Interviewer: The target is the sulfur carrier protein ThiS from Candidatus Edwardsbacteria: MQIILNGKEHQLNRPATINDLLIDLGQDDSRVVAEVNSLIMQRDQYQDVFLNEGDIVEIVKLVGGG

The starting antibody Fv is: VH: QVQLQESGPGLVKPSETLSLTCTVSGGSVSSGLAFLGWIRQPPGKGLEWIGSILGNGITSYNPSLKSRVTISVDTSKNQFSLKMNSMTAADTAVYYCARSRVTLGRETSSIKSVFFGYWGQGTLVTVSS VL: QSALTQPPSVSGAPGQRVAISCTGSSANSGGDFNVHWYQQLPRTAPKLLIYGNSFRLSGVPDRFSGSQSGTSASLVITGLQPEDEADYFCQSNEDSAGTNVFGTGTKVTVL

In silico complex, binder last:
């Protein structure tokens, strides 16, 4: 399965949720915002959404601070 | 690890109202993209989708059951419920609660497909005098 | 017709291949036909195996595969095992993501 991640082609070796993708990228779900197909995702949705072939995914790191 | 557990009576008299509750742990009932569904299975028969609710209260129902079904959500208890009026012997079944996962579309919005990744154990409801 | 039609039963010996069809109505022929597959072992809740016609969930053996053509989908089990004896259901969304329909169900018997 291939997606577009932050403007570049990205291969997924298995069906993956947004959470699974963040784990693969070594990202903490509290420190990012995920956008899929122009829809900004809420953090509690990351486990409920499976990615599809050709999905346009933006993972944006939150800066500053908490 | 989302988990679901049905609770409610196992015996209902004809013409009475069935009331079931599903308690969800490991995931919020107000997620907005998780459909919270009720599915039933008469003994030895197939699965029948009864209806679903999103955490914001938007419902959809099987057209054949819609006139007697109400599904509701209680976000404070992380629960959702089924009420089914006018029960008959034909409504005897195992009742499951379930929580969906989704894929997203690219146009006009948000959800392309819905499939139930998490199921309760099921509860047998018998309608008998 | 809003139902998804499956054969009532299929059977095979251990090690054989079996296939389960899931056929939509002519009303489904013009749109995306996305089928999800569930296994139901005796006296248990259904378990999701495959979503989106072909995407196998983690922990599902690779002898299970799904495909789709037109208004028909298929679940194939290769190398049939005794533990695969179960009921299998397909499911799709009828018009929008809010409405769901399950297939009629198929009992797989391992001879």
């Amino acid at each position: 399965m291939q997606i577009i991640l932050n403007g570049k082609e990205h291969q997924l070796n298995r069906p993956a949720t947004i959470n699974d993708l963040l784990i693969d990228l070594g990202q903490d779900d509290s420190r990012v915002v995920a956008e899929v197909n122009s829809l900004i995702m809420q953090r509690d949705q990351y486990q409920d959404v499976f990615l599809n072939e050709g999905d346009i995914v933006e993972i944006v790191k939150l800066v500053g601070g908490g | 690890q989302v988990q679901l557990q049905e609770s409610g009576p196992g015996l209902v008299k004809p013409s009475e109202t069935l009331s079931l509750t599903c308690t969800v742990s490991g995931g919020s009932v107000s997620s907005g993209l998780a459909f919270l569904g009720w599915i039933r299975q008469p003994p030895g028969k197939g699965l029948e989708w009864i209806g679903s609710i999103l955490g914001n209260g938007i419902t959809s129902y099987n057209p054949s059951l819609k006139s007697r079904v109400t599904i509701s959500v209680d976000t404070s208890k992380n629960q959702f419920s089924l009420k089914m009026n006018s029960m008959t012997a034909a409504d005897t079944a195992v009742y499951y609660c379930a929580r969906s996962r989704v894929t997203l579309g690219r146009e006009t919005s948000s959800i392309k497909s819905v499939f139930f990744g998490y199921w309760g154990q099921g509860t047998l409801v018998t309608v008998s005098s | 017709q809003s139902a998804l039609t499956q054969p009532p039963s299929v059977s095979g010996a251990p090690g054989q291949r079996v296939a389960i069809s899931c056929t939509g109505s002519s009303a489904n022929s013009g749109g995306d036909f996305n089928v999800h597959w569930y296994q139901q072992l005796p006296r248990t809740a259904p378990k999701l195996l495959i979503y989106g016609n072909s995407f196998r969930l983690s922990g599902v053996p690779d002898r299970f595969s799904g495909s789709q053509s037109g208004t028909s989908a298929s679940l194939v089990i290769t190398g049939l095992q005794p533990e695969d004896e179960a009921d299998y259901f397909c499911q799709s969304n009828e018009d929008s993501a809010g409405t769901n329909v399950f297939g009629t169900g198929t009992k797989v018997t391992v001879l």

Designer: Every structure and binding outcome here is computed, and none is measured.

Interviewer: Numbering sequentially along the heavy chain (HC) and light chain (LC), the first design has HC S109N and LC Y51F. HC Ser109 has no stable contact, while LC Tyr51, in the framework, rests against target Pro15 and Phe50. If these are the only differences, does predicted binding remain the same?

Designer: No, it is predicted to increase greatly, and this becomes the baseline. LC Phe51 keeps both partners, HC Asn109 grazes target Leu39, and HC Thr103 loses its packing against target Asn52. Shedding a hydroxyl may suit the nonpolar patch, but either mutation could be responsible.

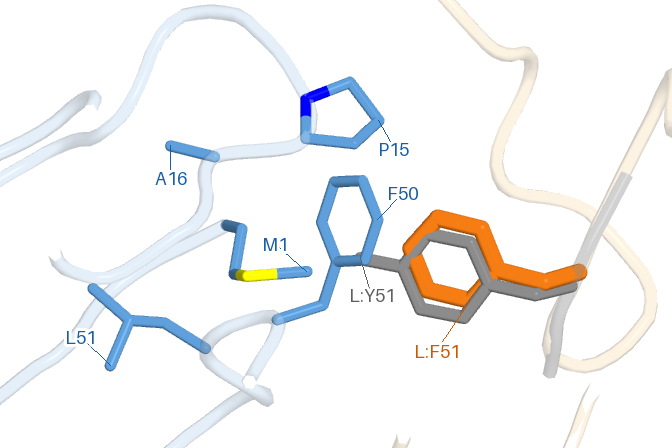
LC Y51F is shown with the old side chain in gray, the new in orange, and target residues including Pro15 and Phe50 in blue. The close-ups each come from a single predicted structure, whose polar contacts are dashed; the discussion ignores those that don't recur across predictions.

Interviewer: Next come HC L33F and HC R101Q. HC Leu33, in CDR-H1, touches target Gln45. HC Arg101, in CDR-H3, hydrogen-bonds to the target's Gln47 backbone and lies against Asp48 and Phe50. Does modelled binding improve on the baseline?

Designer: Yes, modelled binding improves, and both carry forward. HC Phe33 reaches target Leu39, Met41 and Val49 as well as Gln45, while HC Gln101 keeps the arginine's contacts. The ring's wider hydrophobic coverage is a plausible cause, though its effect is not isolated.

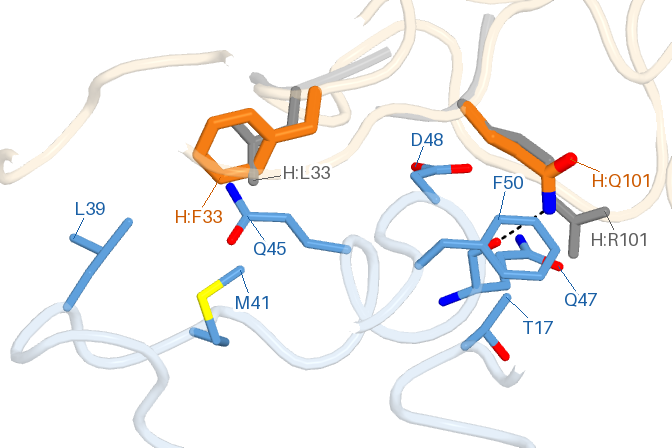
HC R101Q and HC L33F appear with target Leu39, Met41, Gln45, Gln47, Asp48 and Phe50.

Interviewer: HC Ala34, in CDR-H1, brushes target Asp48, and HC Arg99, in CDR-H3, forms a salt bridge with it. Can I order HC A34G with HC R99K without expecting to lose binding?

Designer: No, predicted binding drops, so the baseline stands. HC Gly34 still brushes that aspartate and HC Lys99 keeps the bridge, so the contacts do not explain it. Glycine may loosen the loop, or lysine may hold the carboxylate less well.

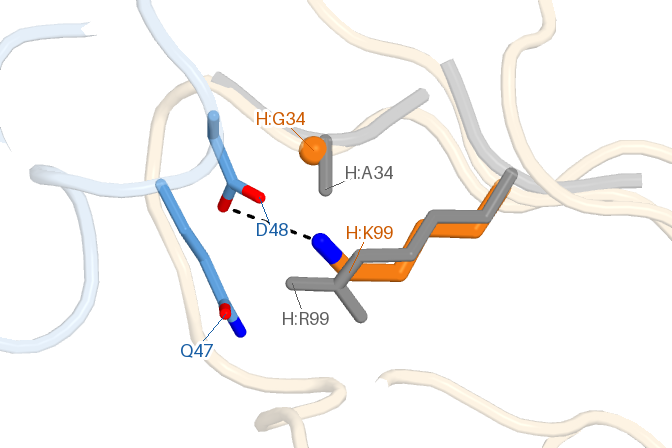
HC R99K and HC A34G are drawn beside target Gln47 and Asp48.

Interviewer: Take HC T103N with LC F55K. HC Thr103, in CDR-H3, meets target Phe50 and Asn52 in this baseline, and LC Phe55, in CDR-L2, covers target Met1 and Pro15. Is predicted binding weaker or stronger?

Designer: Much weaker, by the prediction. HC Asn103 touches target Asn52 but trades packing against Phe50 for a hydrogen bond to its backbone. LC Lys55 keeps target Pro15 and hydrogen-bonds to Asn52, but leaves Met1. The new polar bonds probably fail to repay the lost nonpolar contact.

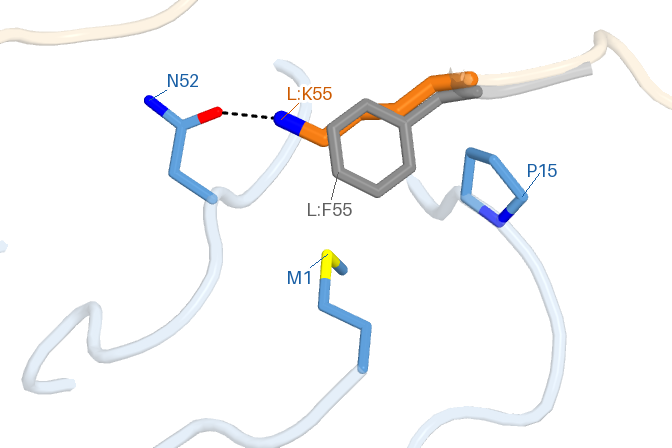
LC F55K is shown with target Met1, Pro15 and Asn52.

Interviewer: HC Phe115, in CDR-H3, and LC Leu57, in CDR-L2, both press against target Phe50. With only HC F115L and LC L57I changed, is binding expected to stay the same?

Designer: No, it is expected to decrease. Both replacements still touch target Phe50, so no lost partner accounts for this. A smaller or differently branched side chain may fit around that ring less closely.

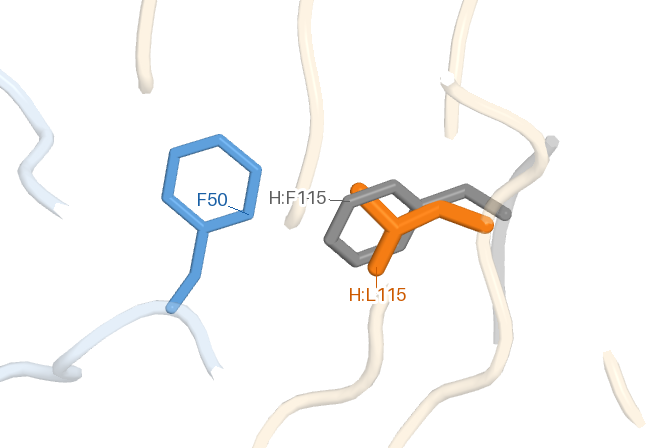
HC F115L appears beside target Phe50.

Interviewer: Now consider HC G32Q and LC G98Y. HC Gly32, in CDR-H1, just reaches target Gln45, and LC Gly98, in CDR-L3, has no lasting contact. Does predicted binding improve?

Designer: Yes, predicted binding improves, and both join the baseline. HC Gln32 still only skims target Gln45, and LC Tyr98 finds no regular partner, but HC Ala34 now settles against target Asp48. The effect may be indirect, since replacing glycines can restrict a loop's shape.

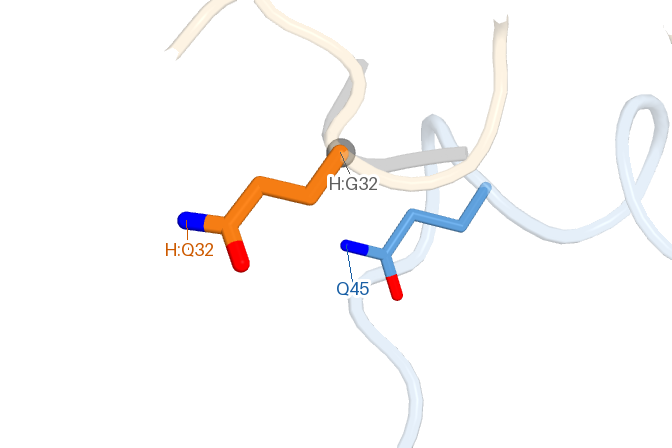
HC G32Q is drawn with target Gln45.

Interviewer: HC Q101R and LC F51Y restore two starting residues. HC Gln101 bonds to the target's Gln47 backbone and touches Asp48 and Phe50, while LC Phe51 covers target Pro15 and Phe50. Can I order this and expect binding to hold?

Designer: No, computed binding falls sharply. Those contacts persist, and LC Tyr51 adds a hydrogen bond to the target's Leu51 backbone, but HC Ala34 loses its packing against target Asp48. Partly burying a hydroxyl or a charge may cost more than the bond returns.

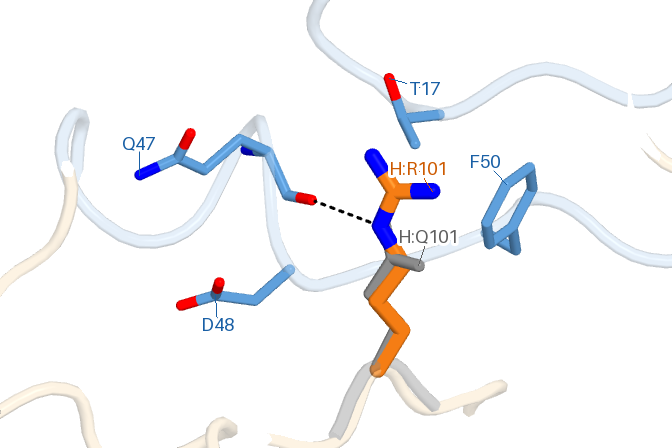
HC Q101R is shown among target Thr17, Gln47, Asp48 and Phe50.

Interviewer: Within CDR-H3, HC Leu104 nestles against target Val36, Met41 and Val49, and HC Asn109 grazes target Leu39. Is HC L104F with HC N109L predicted to bind more weakly or more strongly?

Designer: Far more weakly, the prediction says. HC Phe104 keeps target Met41 and Val49 but exchanges Val36 for Leu39, and HC Leu109 meets target Asn37. The ring may be too bulky for this spot, although losing the asparagine could also matter.

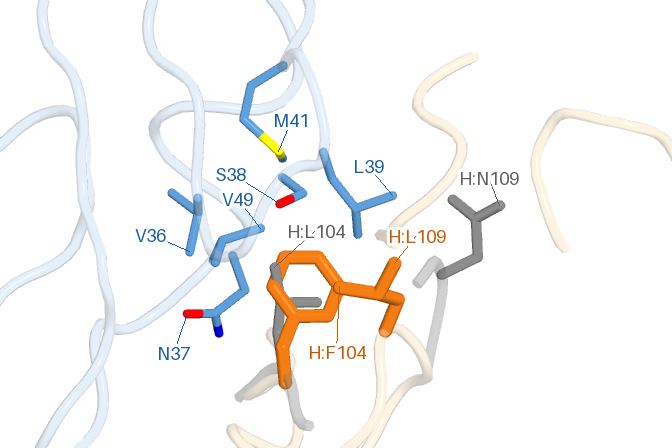
HC L104F and HC N109L appear with target Val36, Asn37, Leu39, Met41 and Val49.

Interviewer: HC Ser28, in CDR-H1, lightly touches target Asp44, as LC Arg56, in CDR-L2, does target Pro15. If HC S28A and LC R56P are the only differences, is modelled binding unchanged?

Designer: Yes, modelled binding stays about the same, and neither is kept. Both new residues make the same glancing contacts, which suggests that these peripheral positions contribute little.

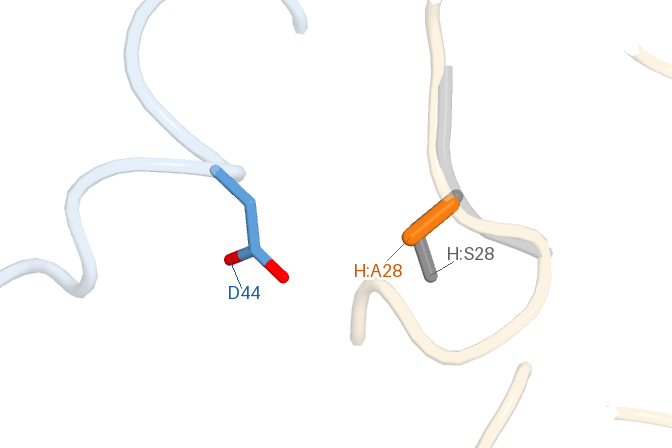
HC S28A is drawn next to target Asp44.

Interviewer: What about HC R99D with HC L104F? HC Arg99 pairs with target Asp48, and HC Leu104 sits on target Val36, Met41 and Val49. Does predicted binding improve?

Designer: No, predicted binding declines steeply. The complex cannot be placed reliably, so its new contacts are unknown. An aspartate facing target Asp48 would presumably turn attraction into repulsion, and the larger ring may add strain.

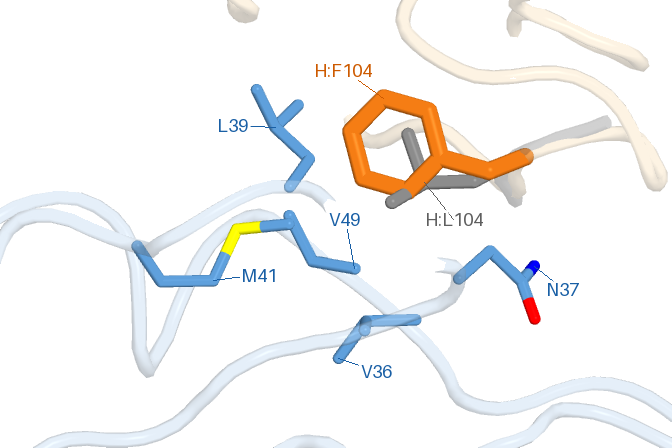
HC L104F is shown with target Val36, Asn37, Leu39, Met41 and Val49.

Interviewer: HC Ser31, in CDR-H1, hydrogen-bonds to target Asp48, and LC Phe55 lies over target Met1 and Pro15. Can I order HC S31F with LC F55M without a predicted loss?

Designer: No, expect a large drop. HC Phe31 leans on target Asp44 and Gln45 without the hydrogen bond, and LC Met55 retains only target Pro15. HC Phe33 and HC Val102 also lose target Val49, and HC Ala34 loses its packing against target Asp48, so the disturbance seems to spread.

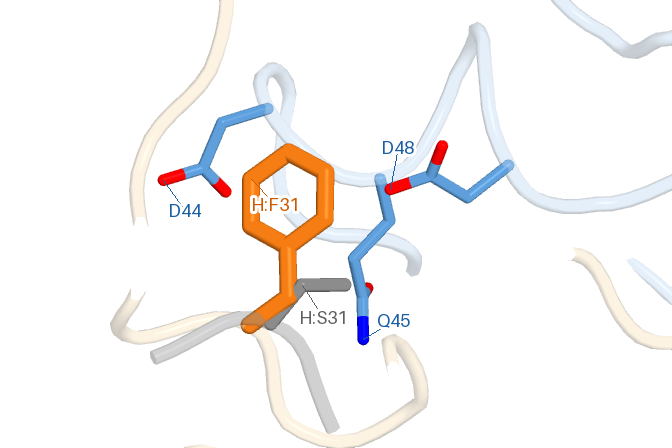
HC S31F appears beside target Asp44, Gln45 and Asp48.

Interviewer: HC S31I with LC F51S replaces that same hydrogen-bonding serine and the ring covering target Pro15 and Phe50. Is modelled binding weaker or stronger than the baseline's?

Designer: Much weaker, as modelled. HC Ile31 touches target Asp44, and LC Ser51 has no dependable contact. The bond from the HC Gly26 backbone to target Gln47 disappears, as does HC Ala34's packing against target Asp48. Isoleucine cannot supply the hydroxyl's bond, and serine is probably too small to replace a ring.

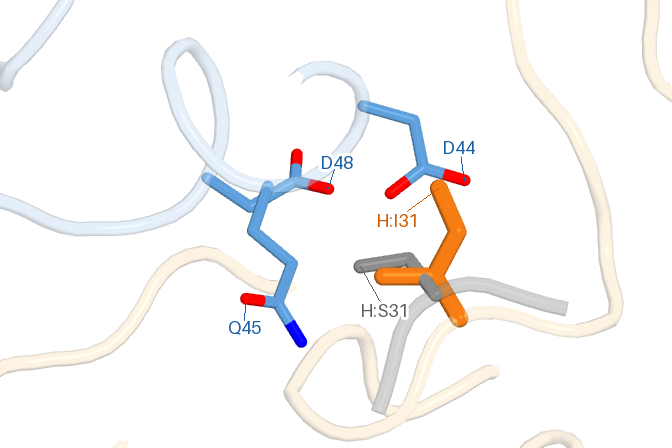
HC S31I is drawn with target Asp44, Gln45 and Asp48.

Interviewer: Suppose those two residues, with the same baseline contacts, instead undergo HC S31F and LC F51Y. Does predicted binding remain the same?

Designer: No, it is predicted to decrease greatly. HC Phe31 rests on target Gln45 and Asp48, and LC Tyr51 keeps target Pro15 and Phe50. HC Arg106 gains a salt bridge to target Asp55, but the HC Gly26 and HC Ala34 contacts vanish again. A hydroxyl seems useful at HC 31 and unwelcome at LC 51, though neither effect is isolated.

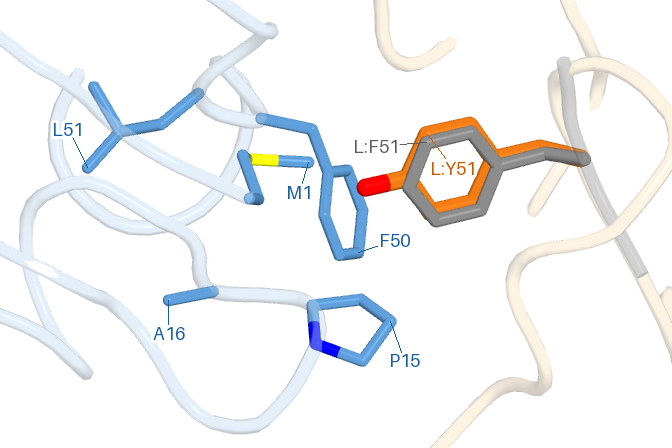
LC F51Y is shown with target Met1, Pro15, Ala16, Phe50 and Leu51.

Interviewer: HC F115G and LC L57F change the phenylalanine and leucine that both contact target Phe50. Does computed binding improve?

Designer: No, computed binding declines a great deal. LC Phe57 reaches target Pro15 and Phe50, but HC Gly115 makes no consistent contact. HC Gln101 loses its bond to target Gln47, and HC Val102 loses target Val49. Removing the ring may leave a gap that the added one cannot fill.

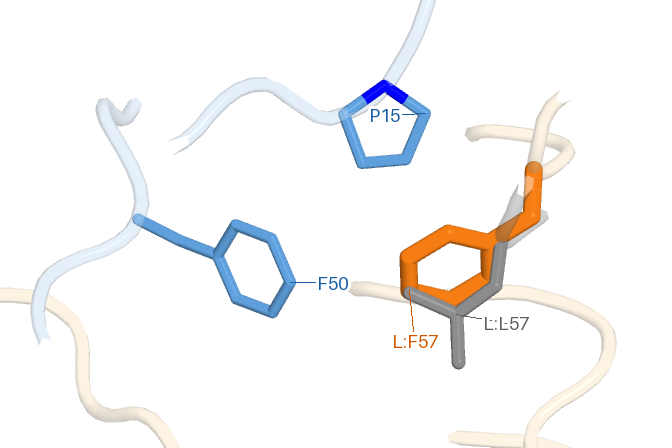
LC L57F appears with target Pro15 and Phe50.

Interviewer: HC Val102, in CDR-H3, makes backbone-to-backbone hydrogen bonds with target Asp48 and Phe50 and touches Val49. LC Phe55 covers target Met1 and Pro15. Can I order HC V102H with LC F55M and expect no loss?

Designer: No, predicted binding drops heavily. HC His102 keeps the valine's contacts and adds packing against target Asp48, but LC Met55 misses target Met1. HC Ser31 loses its hydrogen bond, and HC Phe33 loses target Leu39 and Met41. Histidine may crowd CDR-H1, while methionine may cover less surface than a ring.

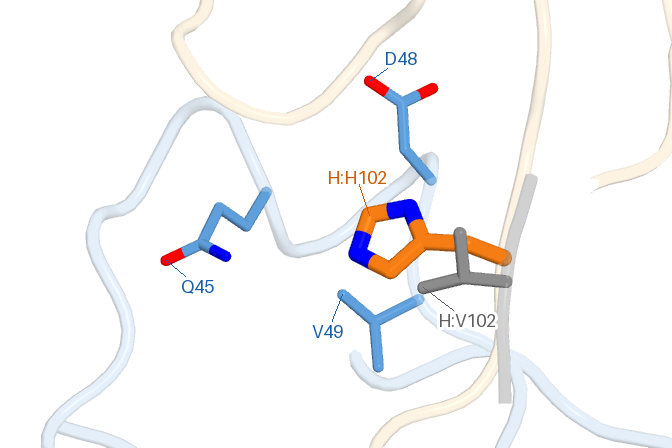
HC V102H is drawn among target Gln45, Asp48 and Val49.

Interviewer: HC Gly27, in CDR-H1, skims target Gln47, and HC Leu104 contacts target Val36, Met41 and Val49. Is HC G27T with HC L104F expected to be weaker or stronger?

Designer: Far weaker is the prediction. HC Thr27 hydrogen-bonds to target Gln47, but HC Gly26 loses its own bond there. HC Phe104 keeps the leucine's partners and adds target Leu39. Every design containing HC L104F fares badly, which suggests a poor fit, although it never appears alone.

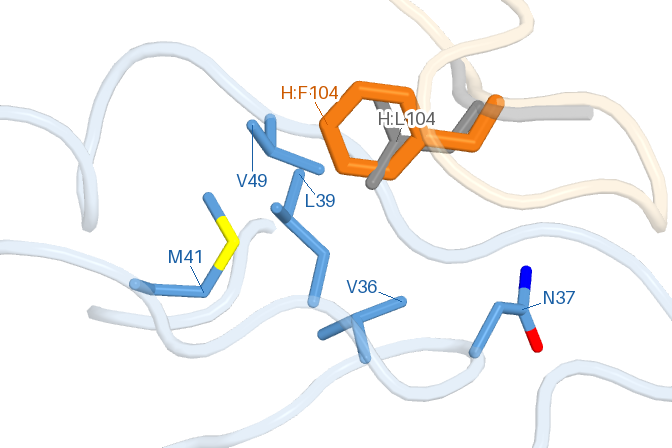
HC L104F appears alongside target Val36, Asn37, Leu39, Met41 and Val49.

Interviewer: Which design comes out best overall?

Designer: The one carrying HC G32Q, L33F, R101Q and S109N with LC Y51F and G98Y. It is predicted to bind far better than the start, with a confidently modelled interface. Its sequence is: VH: QVQLQESGPGLVKPSETLSLTCTVSGGSVSSQFAFLGWIRQPPGKGLEWIGSILGNGITSYNPSLKSRVTISVDTSKNQFSLKMNSMTAADTAVYYCARSQVTLGRETNSIKSVFFGYWGQGTLVTVSS VL: QSALTQPPSVSGAPGQRVAISCTGSSANSGGDFNVHWYQQLPRTAPKLLIFGNSFRLSGVPDRFSGSQSGTSASLVITGLQPEDEADYFCQSNEDSAYTNVFGTGTKVTVL

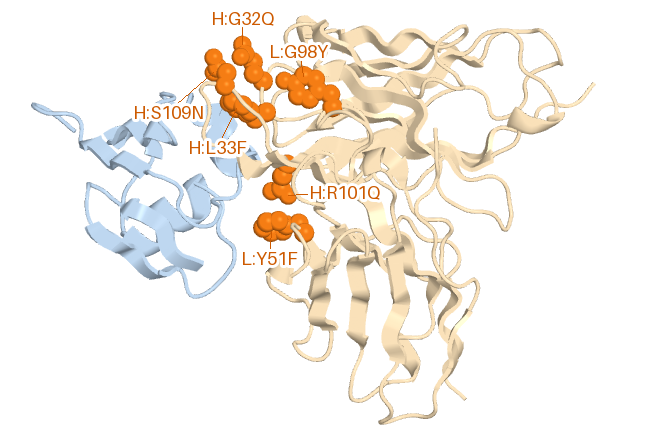
The whole final complex shows the target in pale blue and the binder in pale orange, with side chains that differ from the start as orange spheres.

Interviewer: So what does this target want from a binder?

Designer: The predictions favor nonpolar cover over two patches. Around target Met1, Pro15 and Phe50, that means phenylalanines at LC 51, LC 55 and HC 115, with LC Leu57 and HC Thr103. Across target Val36, Leu39, Met41 and Val49, it means a ring at HC 33 and a leucine at HC 104.

They also favor specific polar partners: HC Ser31 and HC Arg99 for target Asp48, neutral HC Gln101 for the target's Gln47 backbone, and compact HC Val102 pairing backbone to backbone with target Asp48 and Phe50.

They disfavor bulky nonpolar residues at HC 31, an acid at HC 99, rings at HC 102 or HC 104, a smaller residue at HC 115, and polar groups at LC 51 or LC 55. Because the mutations come in pairs, each preference is an inference, but added contacts repeatedly fail to rescue predicted binding when established ones are lost.